Minibinder replacements against a DUF7674 domain-containing protein

The target is a DUF7674 domain-containing protein from Sphingobacteriaceae: METKVIKTIREWLPQVIHEQICDDYTALQSLAGYFLQHIHGDEDQQAMAIEAAQIVNILYLNGKLHDKNAIENEFLSIIANEETPKSLKKHLAFFPKELRQVYLKTIIEN

The starting minibinder is: SEYLSEEAGLLVIAALKANAAGRYRELGRIASTLEEEEVDFLEERLLLLAGDPPRERRRVKRIMREALRRRGYI

A model of the two together, with the target as the first chain:
Amino acid sequence: METKVIKTIREWLPQVIHEQICDDYTALQSLAGYFLQHIHGDEDQQAMAIEAAQIVNILYLNGKLHDKNAIENEFLSIIANEETPKSLKKHLAFFPKELRQVYLKTIIEN
Amino acid sequence: SEYLSEEAGLLVIAALKANAAGRYRELGRIASTLEEEEVDFLEERLLLLAGDPPRERRRVKRIMREALRRRGYI
Repeated sequence: METKVIKTIREWLPQVIHEQICDDYTALQSLAGYFLQHIHGDEDQQAMAIEAAQIVNILYLNGKLHDKNAIENEFLSIIANEETPKSLKKHLAFFPKELRQVYLKTIIEN
Repeated sequence: SEYLSEEAGLLVIAALKANAAGRYRELGRIASTLEEEEVDFLEERLLLLAGDPPRERRRVKRIMREALRRRGYI
């Protein structure tokens, strides 16, 4: 049976869910890579990164503790590790408000 | 502008960490080295981290105001 995380990502961004992806951790890692791929692109590609962040925000707000921890560890932490001080202001604006708070905590804890 | 300078970005991160650790003198010292726009950015981020509690929000606002005053912005 497909998890809610995988089902939601597949419904909105099917290209993120490759055939080998069968658990939430791998799905969220793939989505983080998709975000990072598009955030450096043109305006249309950046809109795709924003969409990915909006999907994650929905999953975070509606998720149980497991879902919140998975998103923090497999999505936000991956992005935070690639963040530079120079780009922080711009990239933080790509996140919905609720995720911005969680993301800032992630940056502080690194 | 959409970007911070490398130096400003490092200082903002250091200020965020100082606040999380309760090192408010250090927070104020770092904020006093920033340009006005950078202090405004830092304040917005600190208020996001503080959430709703008015005591924490007032502390953040007081420290940022003092930093702006020391730089002559207010």

Every structure and every change in binding described here is computed rather than measured.

For the Y3->E/E6->Y/L49->Y variant, predicted affinity falls relative to the starting design. The replacements sit in the binder's N-terminal loop, helix 1 and helix 3, respectively. Neither design can be placed reliably on the target, so contacts cannot explain the drop. The starting design remains the template, meaning the best design so far, on which each new variant is built.

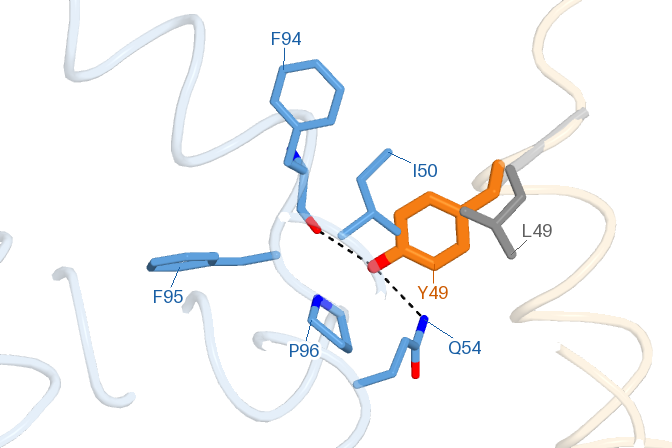
Binder L49->Y near target I50, Q54 and F94, with the old binder laid onto the new pose, the old side chain gray, the new one orange and target residues blue. The close-ups each come from a single predicted structure, whose polar contacts are dashed; some don't hold up in repeat predictions, and the text doesn't count them.

With L10->W in helix 1, modelled binding holds about steady. The tryptophan lies against target P85, whereas the leucine has no dependable placement to compare. Aromatic rings often sit well on proline, but this contact brings no clear gain, and the template keeps L10.

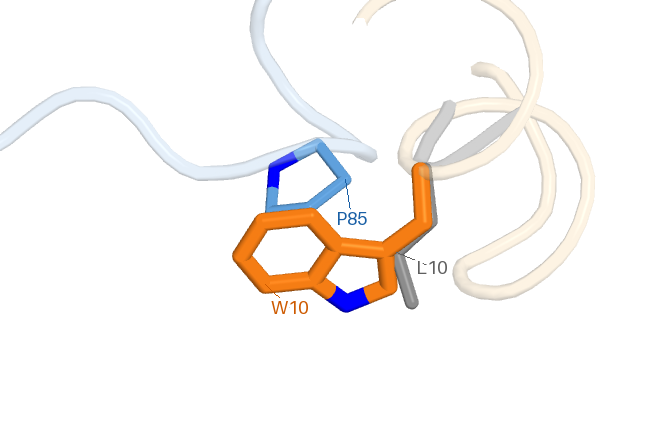
Binder L10->W beside target P85.

L4->I, in the N-terminal loop, seems to diminish predicted affinity. Isoleucine is as hydrophobic as leucine but branches closer to the backbone. With the binding mode uncertain before and after, the cause of the loss is unknown, and the template keeps L4.

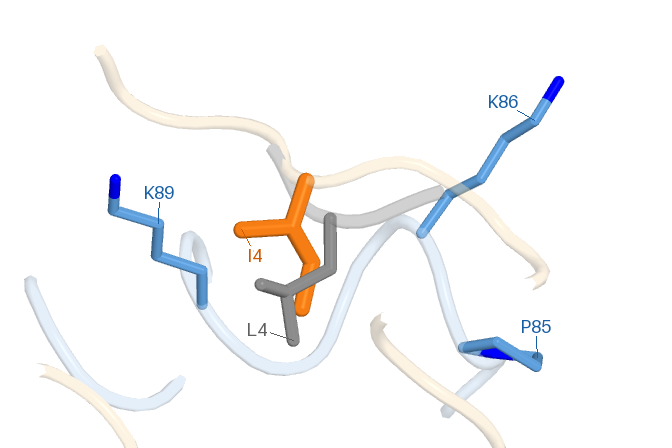
Binder L4->I with target P85, K86 and K89.

Relative to the template, E2->D/Y3->D/K17->R makes a poorer predicted binder. It puts two short acidic side chains in the loop and keeps a positive charge at position 17 in helix 1. The variant has no trustworthy pose to interpret and is dropped.

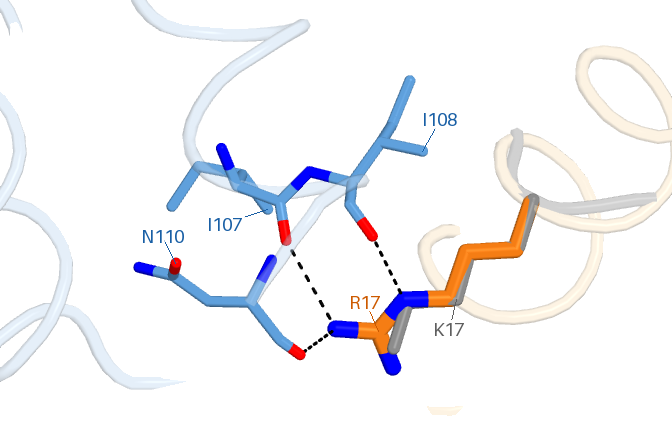
Binder K17->R with target I107, I108 and N110.

For the E2->D/Y3->E/L68->K variant, computed affinity stays roughly level. The loop again becomes more acidic, and helix 4 trades a hydrophobic side chain for a charged one. Where the binder sits is still unresolved, and the template is unchanged.

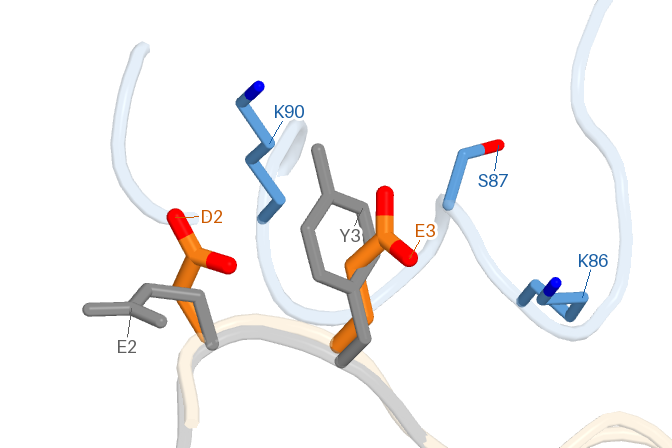
Binder E2->D/Y3->E with target K86, S87 and K90.

With E2->Q/E6->F/I13->Y, modelled binding drops. These replacements remove two negative charges and put two aromatic rings on helix 1. The added bulk produces no well-defined complex, no single replacement can be blamed, and none is kept.

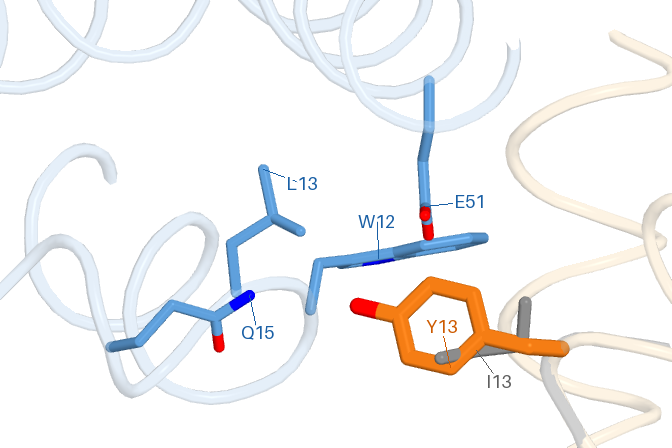
Binder I13->Y near target W12, L13, Q15 and E51, with the old binder laid onto the new pose.

E2->D on its own seems to enhance predicted affinity. The binder now takes a defined position, with D2 in its loop resting against target K90. Aspartate has the charge of glutamate but is one methylene shorter, so the gain probably comes from fit beside the lysine. The two earlier variants containing E2->D show no gain, which suggests that their other replacements cancel it. Both lack binder Y3, though each also carries a further change. The E2->D variant becomes the template.

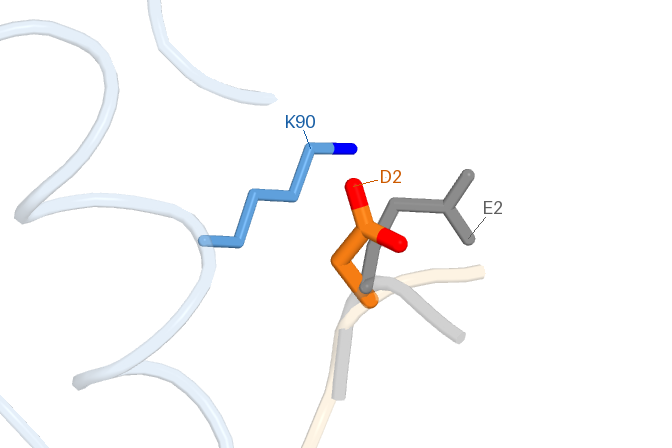
Binder E2->D beside target K90.

Relative to the template, L48->E/P53->D makes a far better predicted binder. In helix 3, L48 lies against target K97, R100 and Q101 and makes a backbone hydrogen bond to Q101. E48 exchanges these for a salt bridge with target R100, and an acid plausibly suits this basic patch better than a leucine does. Binder position 53, in a loop, has no lasting target contact in either form, though it could act through the binder's conformation, so the credit cannot be divided.

The N-terminal loop also adjusts. Binder D2 gains a salt bridge with target K90, and binder Y3 leaves target K86 while gaining packing and a hydrogen bond with target H40. Both replacements enter the template.

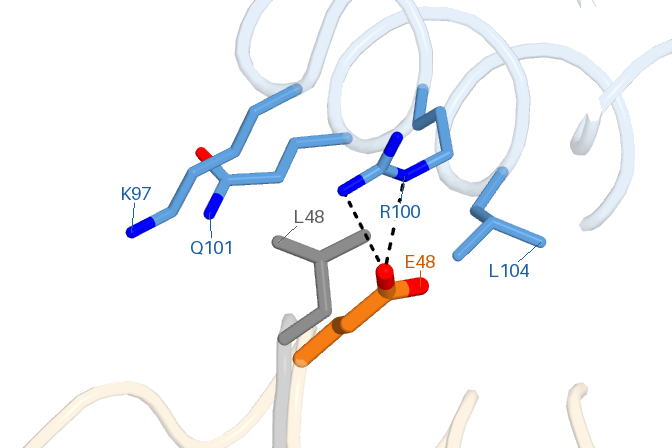
Binder L48->E with target K97, R100, Q101 and L104.

For the I13->L/R45->L/L49->I variant, predicted affinity falls sharply. Binder I13 fits against target P85 and I107, whereas L13 only grazes I107. Binder L49 sits firmly on target L104 and I108, which I49 hardly reaches. L45 keeps the contacts of R45 with target L92 and L104 and removes a positive charge near target R100, which looks harmless. Elsewhere, binder A20 loses target I108, and binder F41 loses target L88 and L92. The likeliest reading is that altered branching at positions 13 and 49 loosens the hydrophobic interface, although neither is tested alone. The template stands.

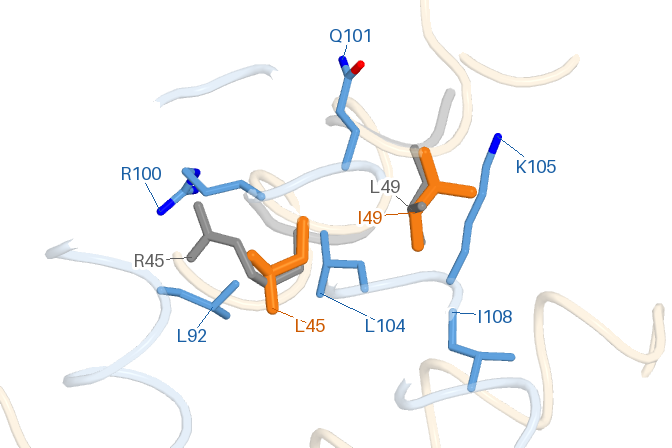
Binder R45->L/L49->I with target L92, R100, L104 and I108.

With D2->E, which restores the original residue, modelled binding drops. E2 keeps both the backbone-to-backbone hydrogen bond and the salt bridge with target K90, but no longer nestles against it. Next door, binder Y3 loses its hydrogen bond to target H40 and its packing with H40 and S87. Charge alone is apparently not enough, and the shorter acid may help seat the neighbouring tyrosine. The template keeps D2.

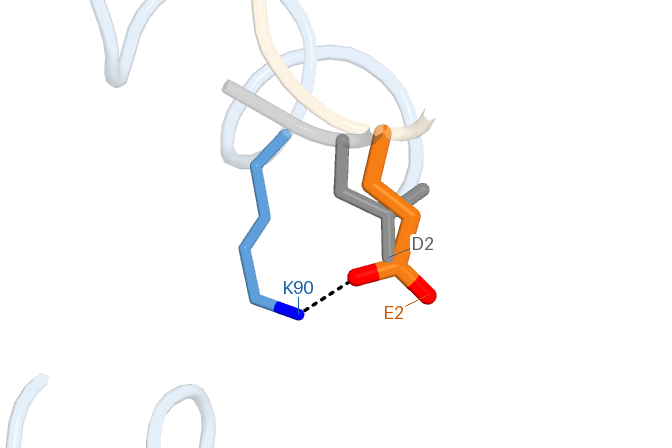
Binder D2->E beside target K90.

D2->N/K17->R/E48->R seems to diminish predicted affinity greatly. N2 loses all the contacts of D2 with target K90, and R48 finds no stable partner where E48 pairs with target R100. The binder adopts a different pose, with R17 against target P85, whereas K17 lies on target I108. Removing one acid and reversing the charge of another probably suits this basic surface badly, but the changed pose makes individual effects hard to separate. The variant is discarded.

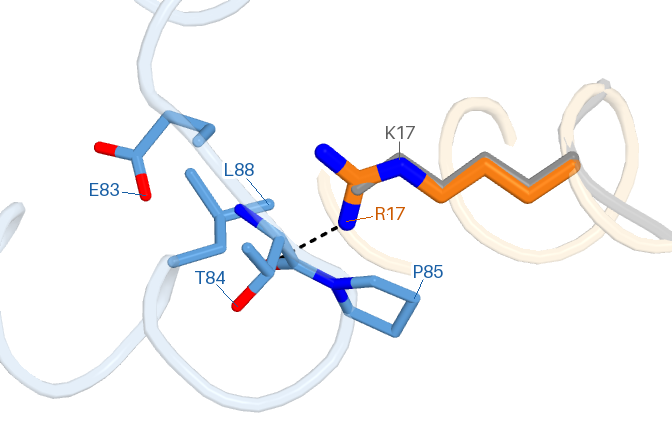
Binder K17->R near target E83, T84, P85 and L88, with the old binder laid onto the new pose.

Relative to the template, V12->I/R45->A/L68->R makes a better predicted binder. Binder R45 touches target L92 and L104 but brings its positive charge close to target R100. A45 keeps the L104 contact without that repulsion. Position 12 in helix 1 only brushes target L88 as either residue, and position 68 in helix 4 makes no persistent target contact before or after.

Binder E48 gains packing with target L104 while losing its salt bridge with R100, so that bridge appears dispensable here. Binder L49 gains a backbone hydrogen bond to target Q101. A small, neutral residue at 45 may let helix 3 settle more closely, but no variant isolates it. All three replacements enter the template.

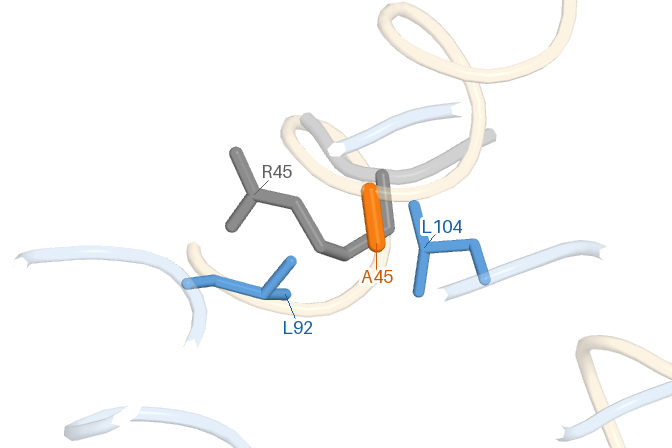
Binder R45->A with target L92 and L104.

For the L4->Q/E6->V variant, computed affinity falls. Like L4, Q4 makes a backbone-to-backbone hydrogen bond with target K86 and lies along target K89. Binder E6 touches target P85 and K86, while the shorter V6 reaches only K86. The lost proline contact, the loss of an acid near a lysine or the more polar residue at position 4 could each contribute. A new hydrogen bond from binder Y3 to target K90 does not compensate, and the template is unchanged.

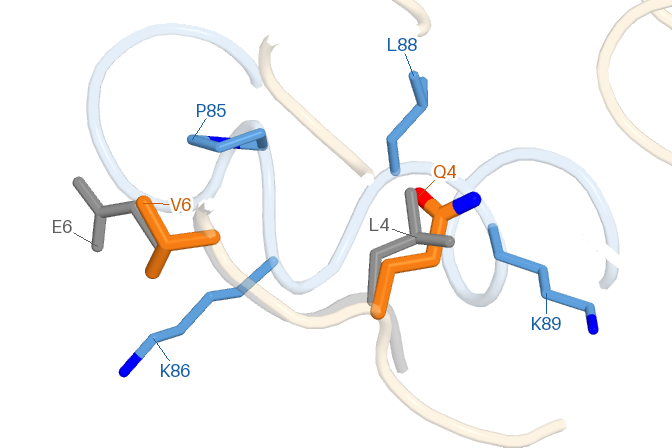
Binder L4->Q/E6->V with target P85, K86, L88 and K89.

With D2->W/E48->N, modelled binding drops steeply. W2 keeps the backbone hydrogen bond with target K90 and spreads over K90, A93 and F94, but cannot form the salt bridge. N48 still touches target R100 but loses the packing with L104 and the backbone hydrogen bond to Q101. Binder I13 also comes away from target P85 and I107. A new salt bridge between binder E44 and target R100 and a hydrogen bond from binder Y3 to target K90 do not make up for this. The loss of two acids and of hydrophobic packing probably outweighs the surface that tryptophan adds. Neither replacement is kept.

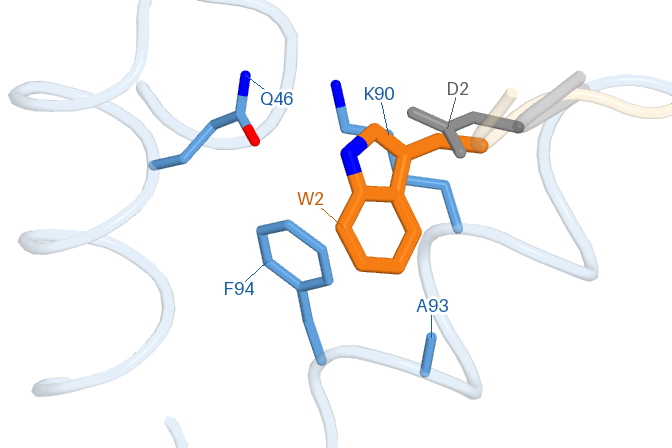
Binder D2->W with target Q46, K90, A93 and F94.

Y3->W/F41->Y seems to diminish predicted affinity by a wide margin. W3 keeps the packing of Y3 with target H40, S87 and K90 and adds K86, but the hydrogen bond to H40 disappears, as does the salt bridge between binder D2 and target K90. In helix 3, F41 lies against target L88, K89 and L92, whereas Y41 retains only K89. The added hydroxyl is probably a poor match for a site lined by two leucines. The template stays as it is.

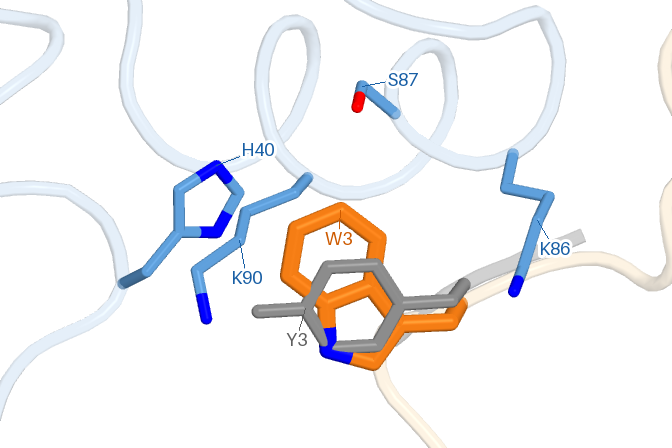
Binder Y3->W, from the Y3->W/F41->Y variant, with target H40, K86, S87 and K90.

Relative to the template, Y3->W alone makes a poorer predicted binder. The larger ring again reaches target K86, at the cost of the hydrogen bond to target H40 and the salt bridge between binder D2 and target K90. Binder L4 gains packing with target K86, but binder S1 loses its backbone hydrogen bond to target K89. Tryptophan appears to disturb the loop's polar contacts. The loss is smaller than with Y3->W/F41->Y, which suggests that F41->Y carries a cost of its own. The template keeps Y3.

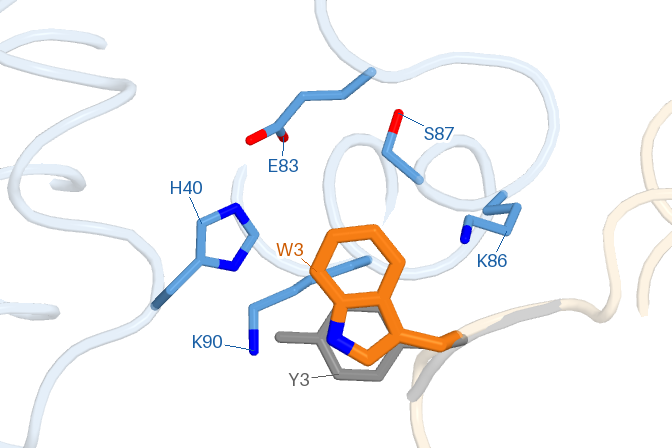
Binder Y3->W with target H40, E83, K86, S87 and K90.

The best design overall carries E2->D/V12->I/R45->A/L48->E/P53->D/L68->R. It is predicted to bind far better than the starting design, and its interface is modelled with confidence.

Its sequence is: SDYLSEEAGLLIIAALKANAAGRYRELGRIASTLEEEEVDFLEEALLELAGDDPRERRRVKRIMREARRRRGYI

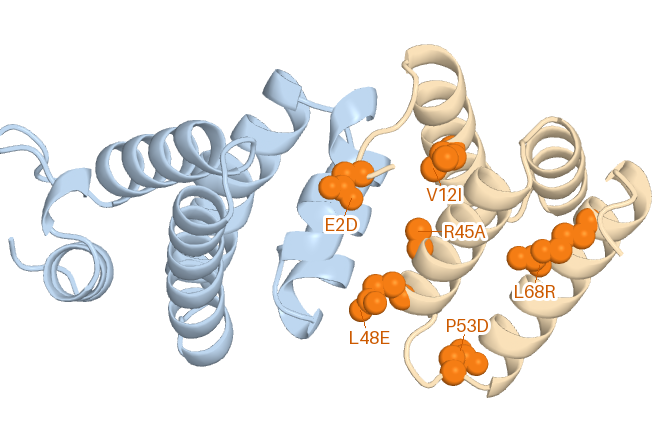
The whole final complex, with the target pale blue, the binder pale orange and the side chains that differ from the start as orange spheres.

The predictions favor a binder that combines a closely fitted N-terminal loop with two helices covering the target's hydrophobic surface. In the loop, binder S1, D2 and L4 make backbone hydrogen bonds to target K89, K90 and K86, respectively. The clearest preferences, each backed by a single replacement, are aspartate over glutamate at position 2, beside target K90, and tyrosine over tryptophan at position 3, where it hydrogen bonds to target H40.

On the helices the evidence comes mostly from combined replacements and is less certain. The predictions favor keeping binder I13 against target P85 and I107, binder F41 against target L88 and L92, and binder L49 against target L104 and I108. They also favor a small, neutral residue at binder position 45 and glutamates at positions 6 and 48, near target K86 and R100. Binder E37, never varied, adds a salt bridge with target K89. The predictions disfavor removing or reversing the acids that face the target's basic residues, changing the branching at binder positions 4, 13 and 49, adding a hydroxyl at 41, and enlarging loop residues at the expense of their hydrogen bonds and salt bridges.